# A nanobody against a Veillonella DUF1659 protein

The target was a DUF1659 domain-containing protein from Veillonella.

Target sequence: MADATVKEVVKIQIRLDLGDKKVKSINIGNVNPELGNADFEEVGQVMANLCAYPYKDVVRVETTTMTPQA

Starting nanobody: EVQLVESGGGVVQPGGSLRLSCAASGFTISEYAMYWYRQAAGIERELIASINPGGGTHYVDSVKGRFTISRDNSENTMYLQMNSLRAEDTGLYYCATFVIGRGGGNLVWGQGTLVTVSS

Numbering runs sequentially along each chain, without an antibody scheme. All structures were computed, and each effect on binding was judged from a predicted interface rather than measured.

The nanobody lay across a target helix and the following loop. CDR1 and CDR3 met the helix at target Asn49 and Gln45, while binder Tyr35, Ser50 and Asn52 hydrogen-bonded to the backbone of target Tyr53, Ala52 and Leu50, respectively. Framework residues Leu47 and Val60 covered the target segment from Asp17 to Asp20.

Each mutant was compared with the template, the best design up to that point.

## S50M/P53H/H58E

S50M/P53H/H58E was predicted to be damaging. Binder Ser50 and His58 had bonded to the backbone of target Ala52 and Leu18, and Pro53 had rested against target Asn49. The mutant could not be placed reliably, perhaps for want of those bonds.

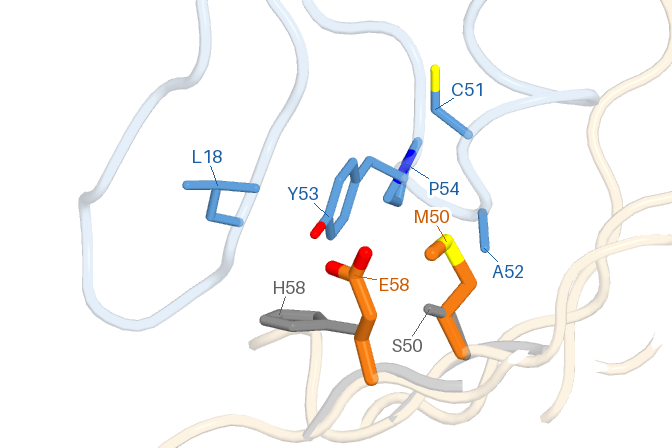
H58E and S50M overlaid on the template's pose near target Leu18 and Ala52, with old side chains gray, new ones orange and target residues blue. Here and below, any dashes link polar atoms that lie close in one sampled model; the text follows the consensus of the predictions, so the two can differ.

## A33P/H58R/F98P

With A33P/H58R/F98P, the modelled interaction got weaker and its geometry became uncertain. The backbone of binder Ala33 had bonded to target Asn49. Proline lacks an amide hydrogen and may have disturbed that link, although the other edits could also have been responsible.

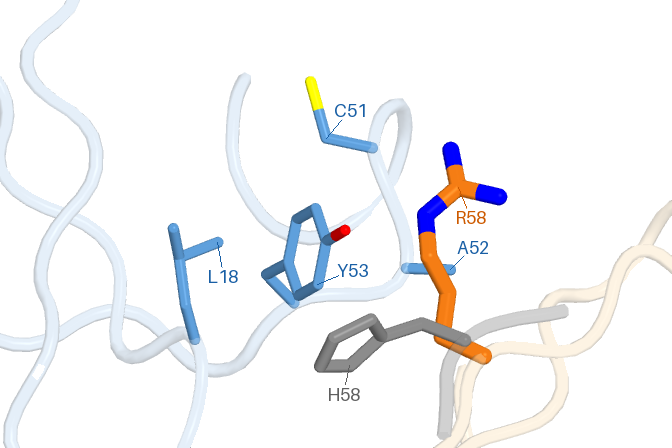
H58R beside target Leu18 and Tyr53.

## P53A/H58R

The prediction for P53A/H58R was a weaker interaction. The edits replaced rings that had lain against target Asn49 and Tyr53, and no dependable pose emerged. Loss of binder His58, common to all the mutants so far, was a plausible but unisolated cause.

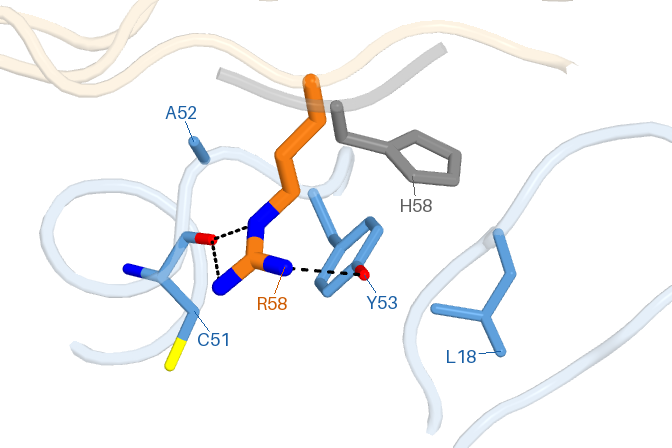
H58R near target Leu18, Ala52 and Tyr53.

## E31S/Y35M/N52I

E31S/Y35M/N52I was computed to be damaging, so the starting design remained the template. Methionine and isoleucine cannot reproduce the bonds from binder Tyr35 and Asn52 to the target backbone, which may explain why the mutant found no clear placement.

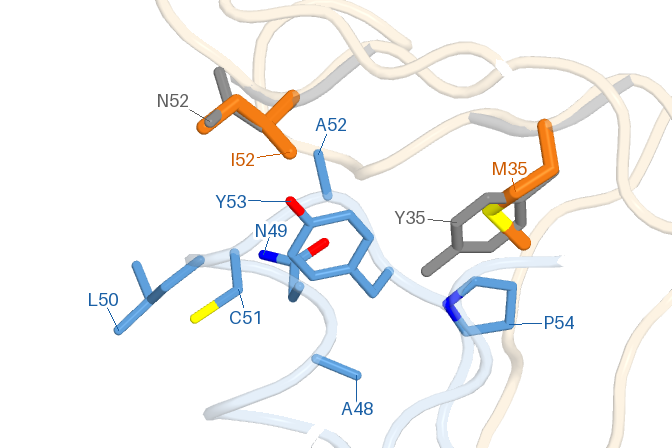
N52I and Y35M overlaid on the template's pose near target Leu50 and Tyr53.

## F98N

F98N was predicted to be advantageous and entered the template. Both side chains lay against target Gln45, so the contacts did not explain the gain. A small amide may have suited this polar neighbour better than an aromatic ring.

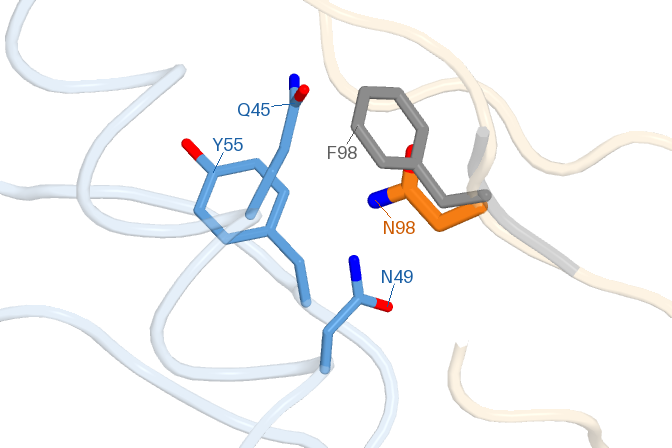
F98N among target Gln45, Asn49 and Tyr55.

## N52Y/G101H

The modelled interaction got much weaker with N52Y/G101H, leaving no trustworthy pose. Binder Asn52 had bonded to the backbone of target Leu50 and sat against target Ala52, whereas Gly101 had only grazed target Gln45.

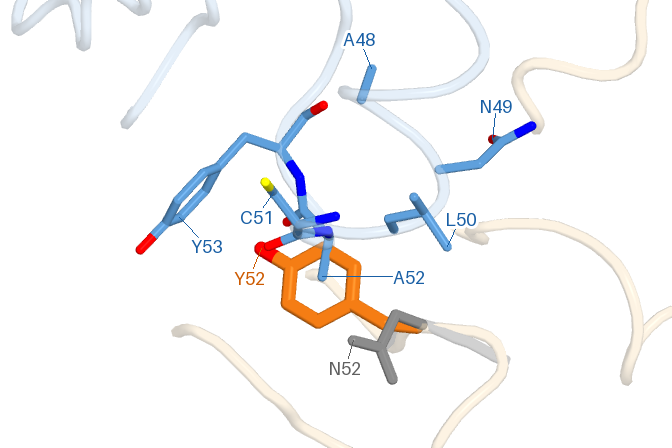
N52Y overlaid on the template's pose near target Leu50 and Ala52.

## N52Y

N52Y alone was predicted to be severely damaging. It sufficed to unsettle the pose, probably because tyrosine was too large to occupy asparagine's place against the target backbone and keep its hydrogen bond.

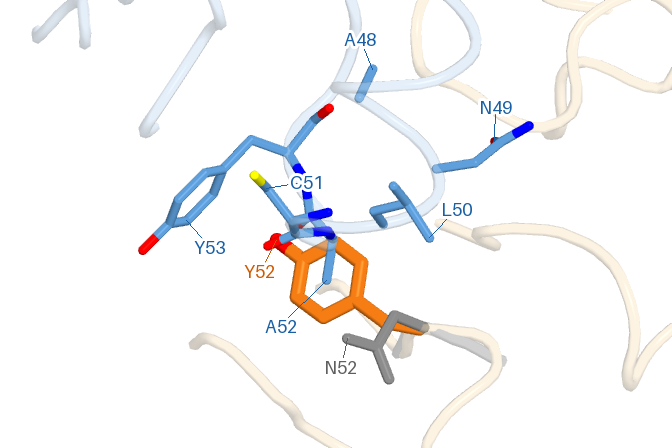
N52Y superimposed on the template's pose beside target Ala48 through Tyr53.

## G56I/N98Q

G56I/N98Q strengthened the modelled interaction and was carried forward. Longer by one methylene, binder Gln98 reached target Pro54 and Tyr55 and bonded to the latter's backbone, while Ile56 brushed target Leu50 and Ala52. Binder His58 also traded its bond to target Leu18 for bonds to the Cys51 backbone and Tyr53. The new contacts suggested a role for glutamine's reach, but neither edit was tested alone.

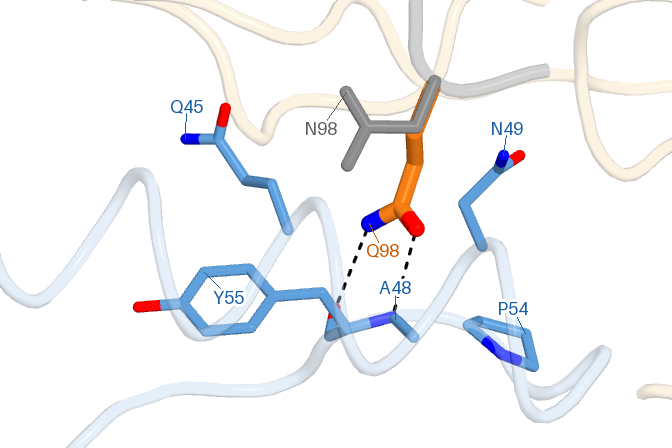
N98Q with target Gln45, Pro54 and Tyr55.

## Y35P/I51M/G101S

Y35P/I51M/G101S was predicted to be highly damaging and gave no reliable pose. Proline removed the binder ring that had covered target Tyr53 and Pro54, along with its bonding hydroxyl. That seemed the likeliest cause, though binder Gly101 had also made a backbone bond to target Gln45.

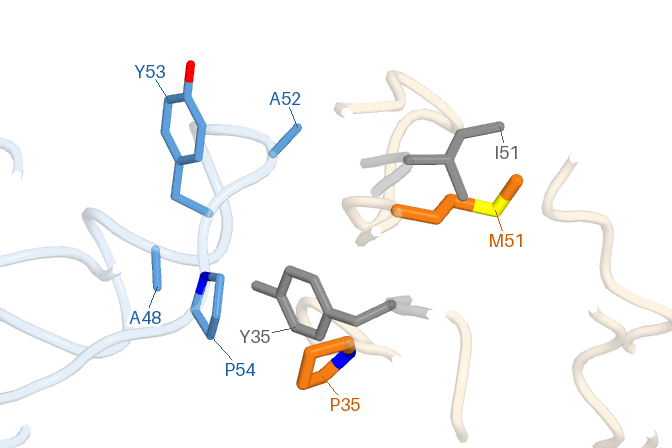
Y35P and I51M near target Ala52, Tyr53 and Pro54.

## Y32H/N52D/I56F

A much weaker modelled interaction followed Y32H/N52D/I56F. Binder Asp52 stayed against target Ala52 but lacked the bond to the Leu50 backbone, plausibly because aspartate cannot donate to a carbonyl. Binder Tyr35 and His58 also lost their bonds to the target backbone, while His32 and Phe56 made only glancing contact.

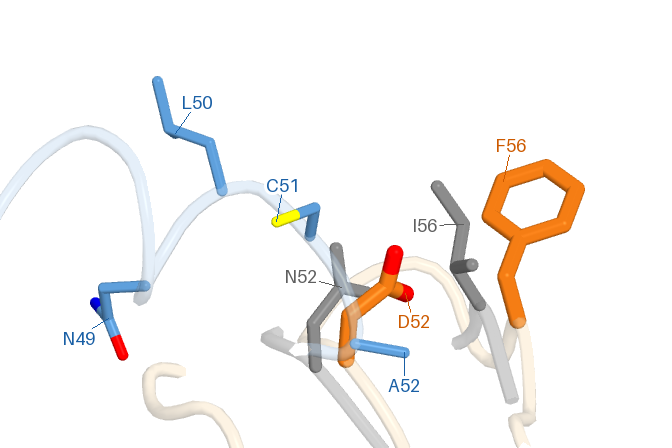
N52D and I56F beside target Leu50, Cys51 and Ala52.

## N52F/Q98I/R102E

N52F/Q98I/R102E was computed to be severely damaging, with no credible placement. It removed the amides that bonded to the backbone of target Leu50 and Tyr55, and reversed the charge of binder Arg102, which had paired with target Asp39. Any of these could have contributed.

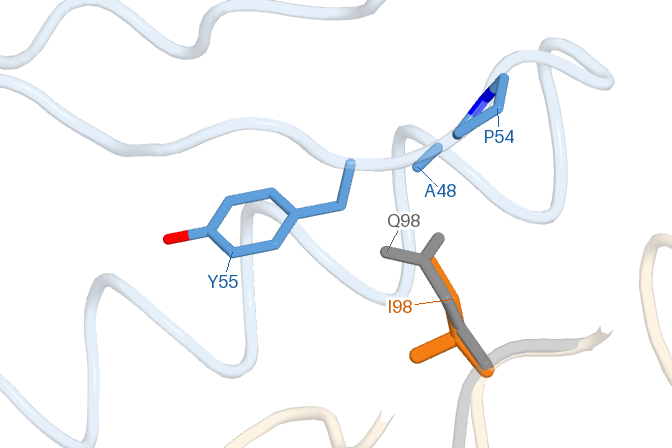
Q98I overlaid on the template's pose near target Pro54 and Tyr55.

## P53A/I100G

P53A/I100G greatly weakened the modelled interaction. Binder Ile100 had covered target Gln45, Val46 and Asn49, but glycine kept no lasting contact, and Ala53 only skimmed target Asn49. Both edits removed nonpolar bulk, probably loosening the hold on the helix.

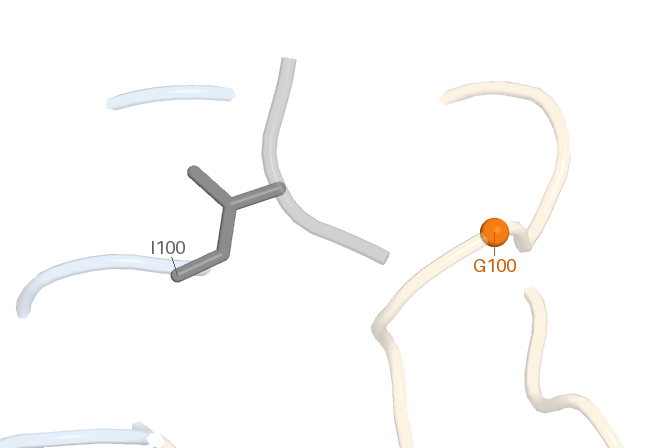
I100G, with the old binder overlaid on the new pose.

## G104R/G105N/L107Q

Predicted to be advantageous, G104R/G105N/L107Q became the template. None of the new residues touched the target consistently at this stage, although binder Asn106 gained a hydrogen bond to target Gln45. The benefit may have come indirectly, through a reshaped CDR3.

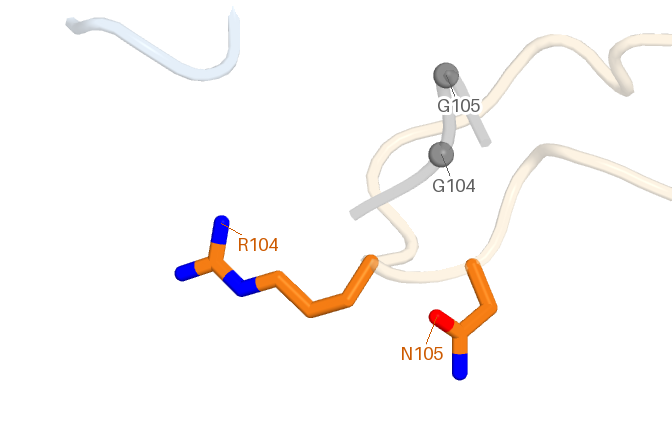
G104R and G105N, with the old binder overlaid on the new pose.

## Y32Q/G101D

The modelled interaction got stronger with Y32Q/G101D, and both edits were kept. Binder Gln32 merely grazed target Asn49, as tyrosine had. A backbone bond to target Gln45 passed from binder position 101 to Gln98, and binder Leu47 settled against target Asp17 and Leu18. Other contacts with the helix were lost, leaving no simple explanation.

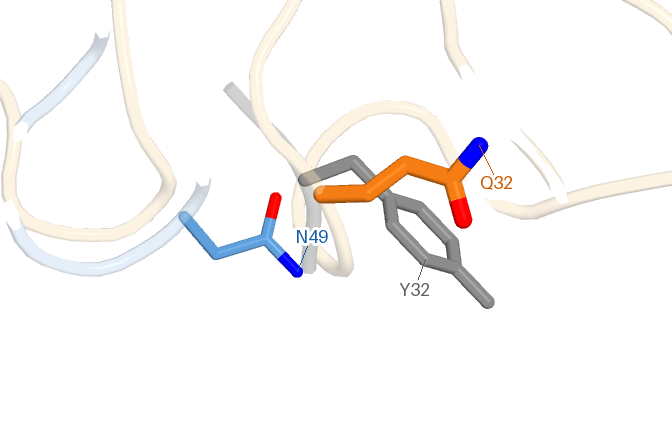
Y32Q beside target Asn49.

## H58I/G103K

H58I/G103K was predicted to be very damaging and could not be positioned with confidence. Isoleucine could not supply the hydrogen bonds of binder His58 to target Cys51 and Tyr53. Lysine might also have disturbed CDR3 where Gly103 had passed close to target Ala38 and Glu41.

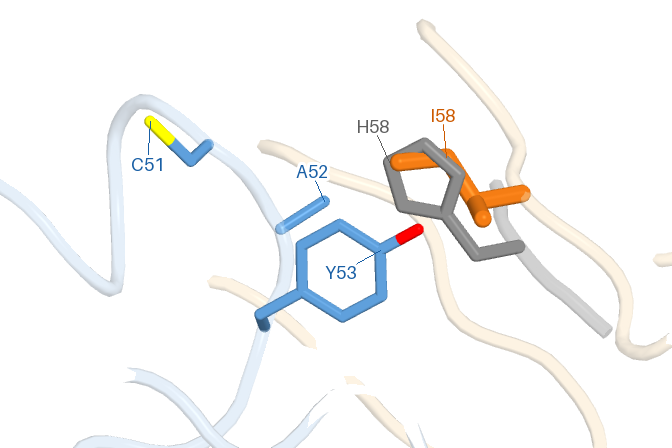
H58I with target Cys51, Ala52 and Tyr53.

## Y35V/G103H

Y35V/G103H made the modelled interaction far weaker and the pose doubtful. Valine lacked the reach and hydroxyl with which binder Tyr35 had engaged target Tyr53 and Pro54. This fitted the earlier Tyr35 replacements, though each had been accompanied by other edits.

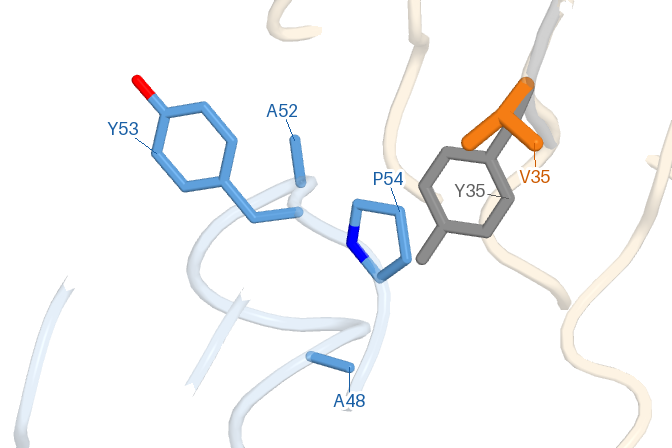
Y35V overlaid on the template's pose near target Tyr53 and Pro54.

## Q98V

Q98V on its own was computed to be highly damaging. Valine lay against target Gln45 but gave up the contacts with target Pro54 and Tyr55, including the backbone bond. Considered alongside phenylalanine, asparagine and isoleucine, it suggested that this position favored an amide long enough to reach the target loop.

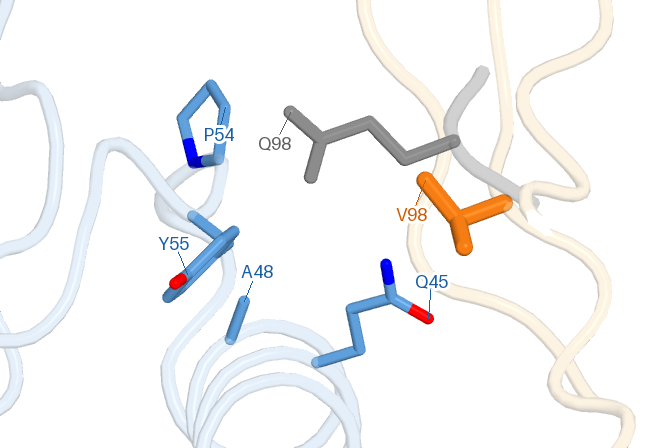
Q98V among target Gln45, Pro54 and Tyr55.

## I100L

I100L was predicted to be tolerated, with no clear change, and was not adopted. Leucine preserved the contacts with target Glu41 and Gln45 and added Glu42, so either aliphatic shape appeared to serve.

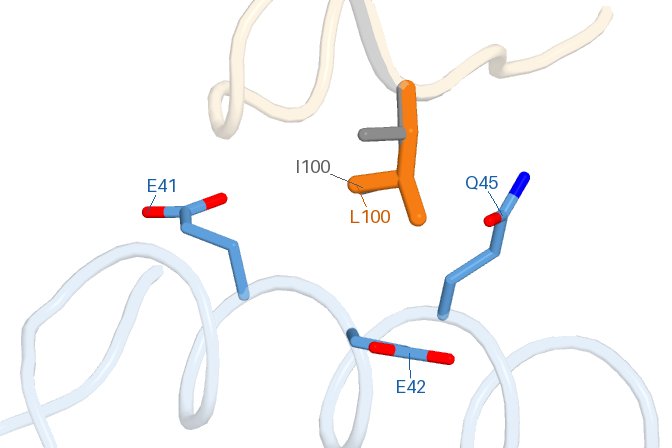
I100L against target Glu41, Glu42 and Gln45.

## I51V

I51V left the modelled interaction essentially unchanged, and the template stood. Both side chains made only marginal contact with target Ala52, so the lost carbon probably mattered little.

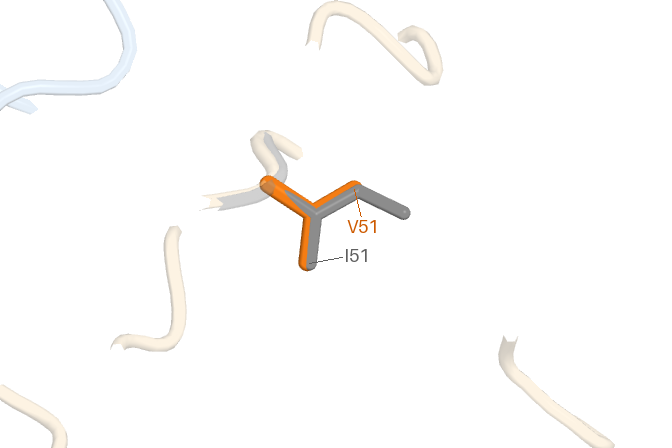
I51V in close-up.

## The resulting design

The best design carried Y32Q/G56I/F98Q/G101D/G104R/G105N/L107Q. Its modelled interaction was much stronger than the starting design's, although the interface was predicted with only moderate confidence. In this complex, binder Arg104 formed a salt bridge with target Glu41, and binder Asn105 bonded to the same glutamate through its backbone while resting on target Tyr55.

Final sequence: EVQLVESGGGVVQPGGSLRLSCAASGFTISEQAMYWYRQAAGIERELIASINPGGITHYVDSVKGRFTISRDNSENTMYLQMNSLRAEDTGLYYCATQVIDRGRNNQVWGQGTLVTVSS

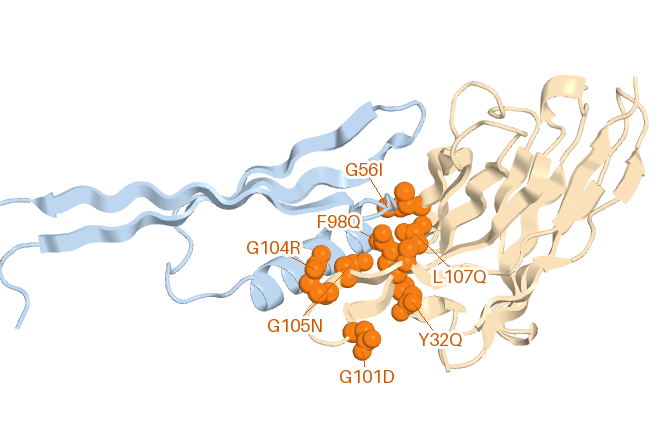
The whole final complex, with the target pale blue, the binder pale orange and side chains that differ from the start as orange spheres.

## What the target wants from a binder

The predictions favored side chains that hydrogen-bonded to the target backbone between Asn49 and Tyr55. On the binder, that meant a compact amide at position 52 and a longer one at 98, both supported by single edits. Tyrosine at 35 and histidine at 58 combined bonding with ring contacts, though their evidence came only from combined edits.

Around this core, the predictions favored isoleucine or leucine at binder position 100 against the target helix, and accommodated polar or charged residues at 101, 104, 105 and 107. They argued against an aromatic residue at 52 or a short hydrophobic one at 98 and, less directly, against aspartate at 52, glycine at 100, or replacing Tyr35 or His58.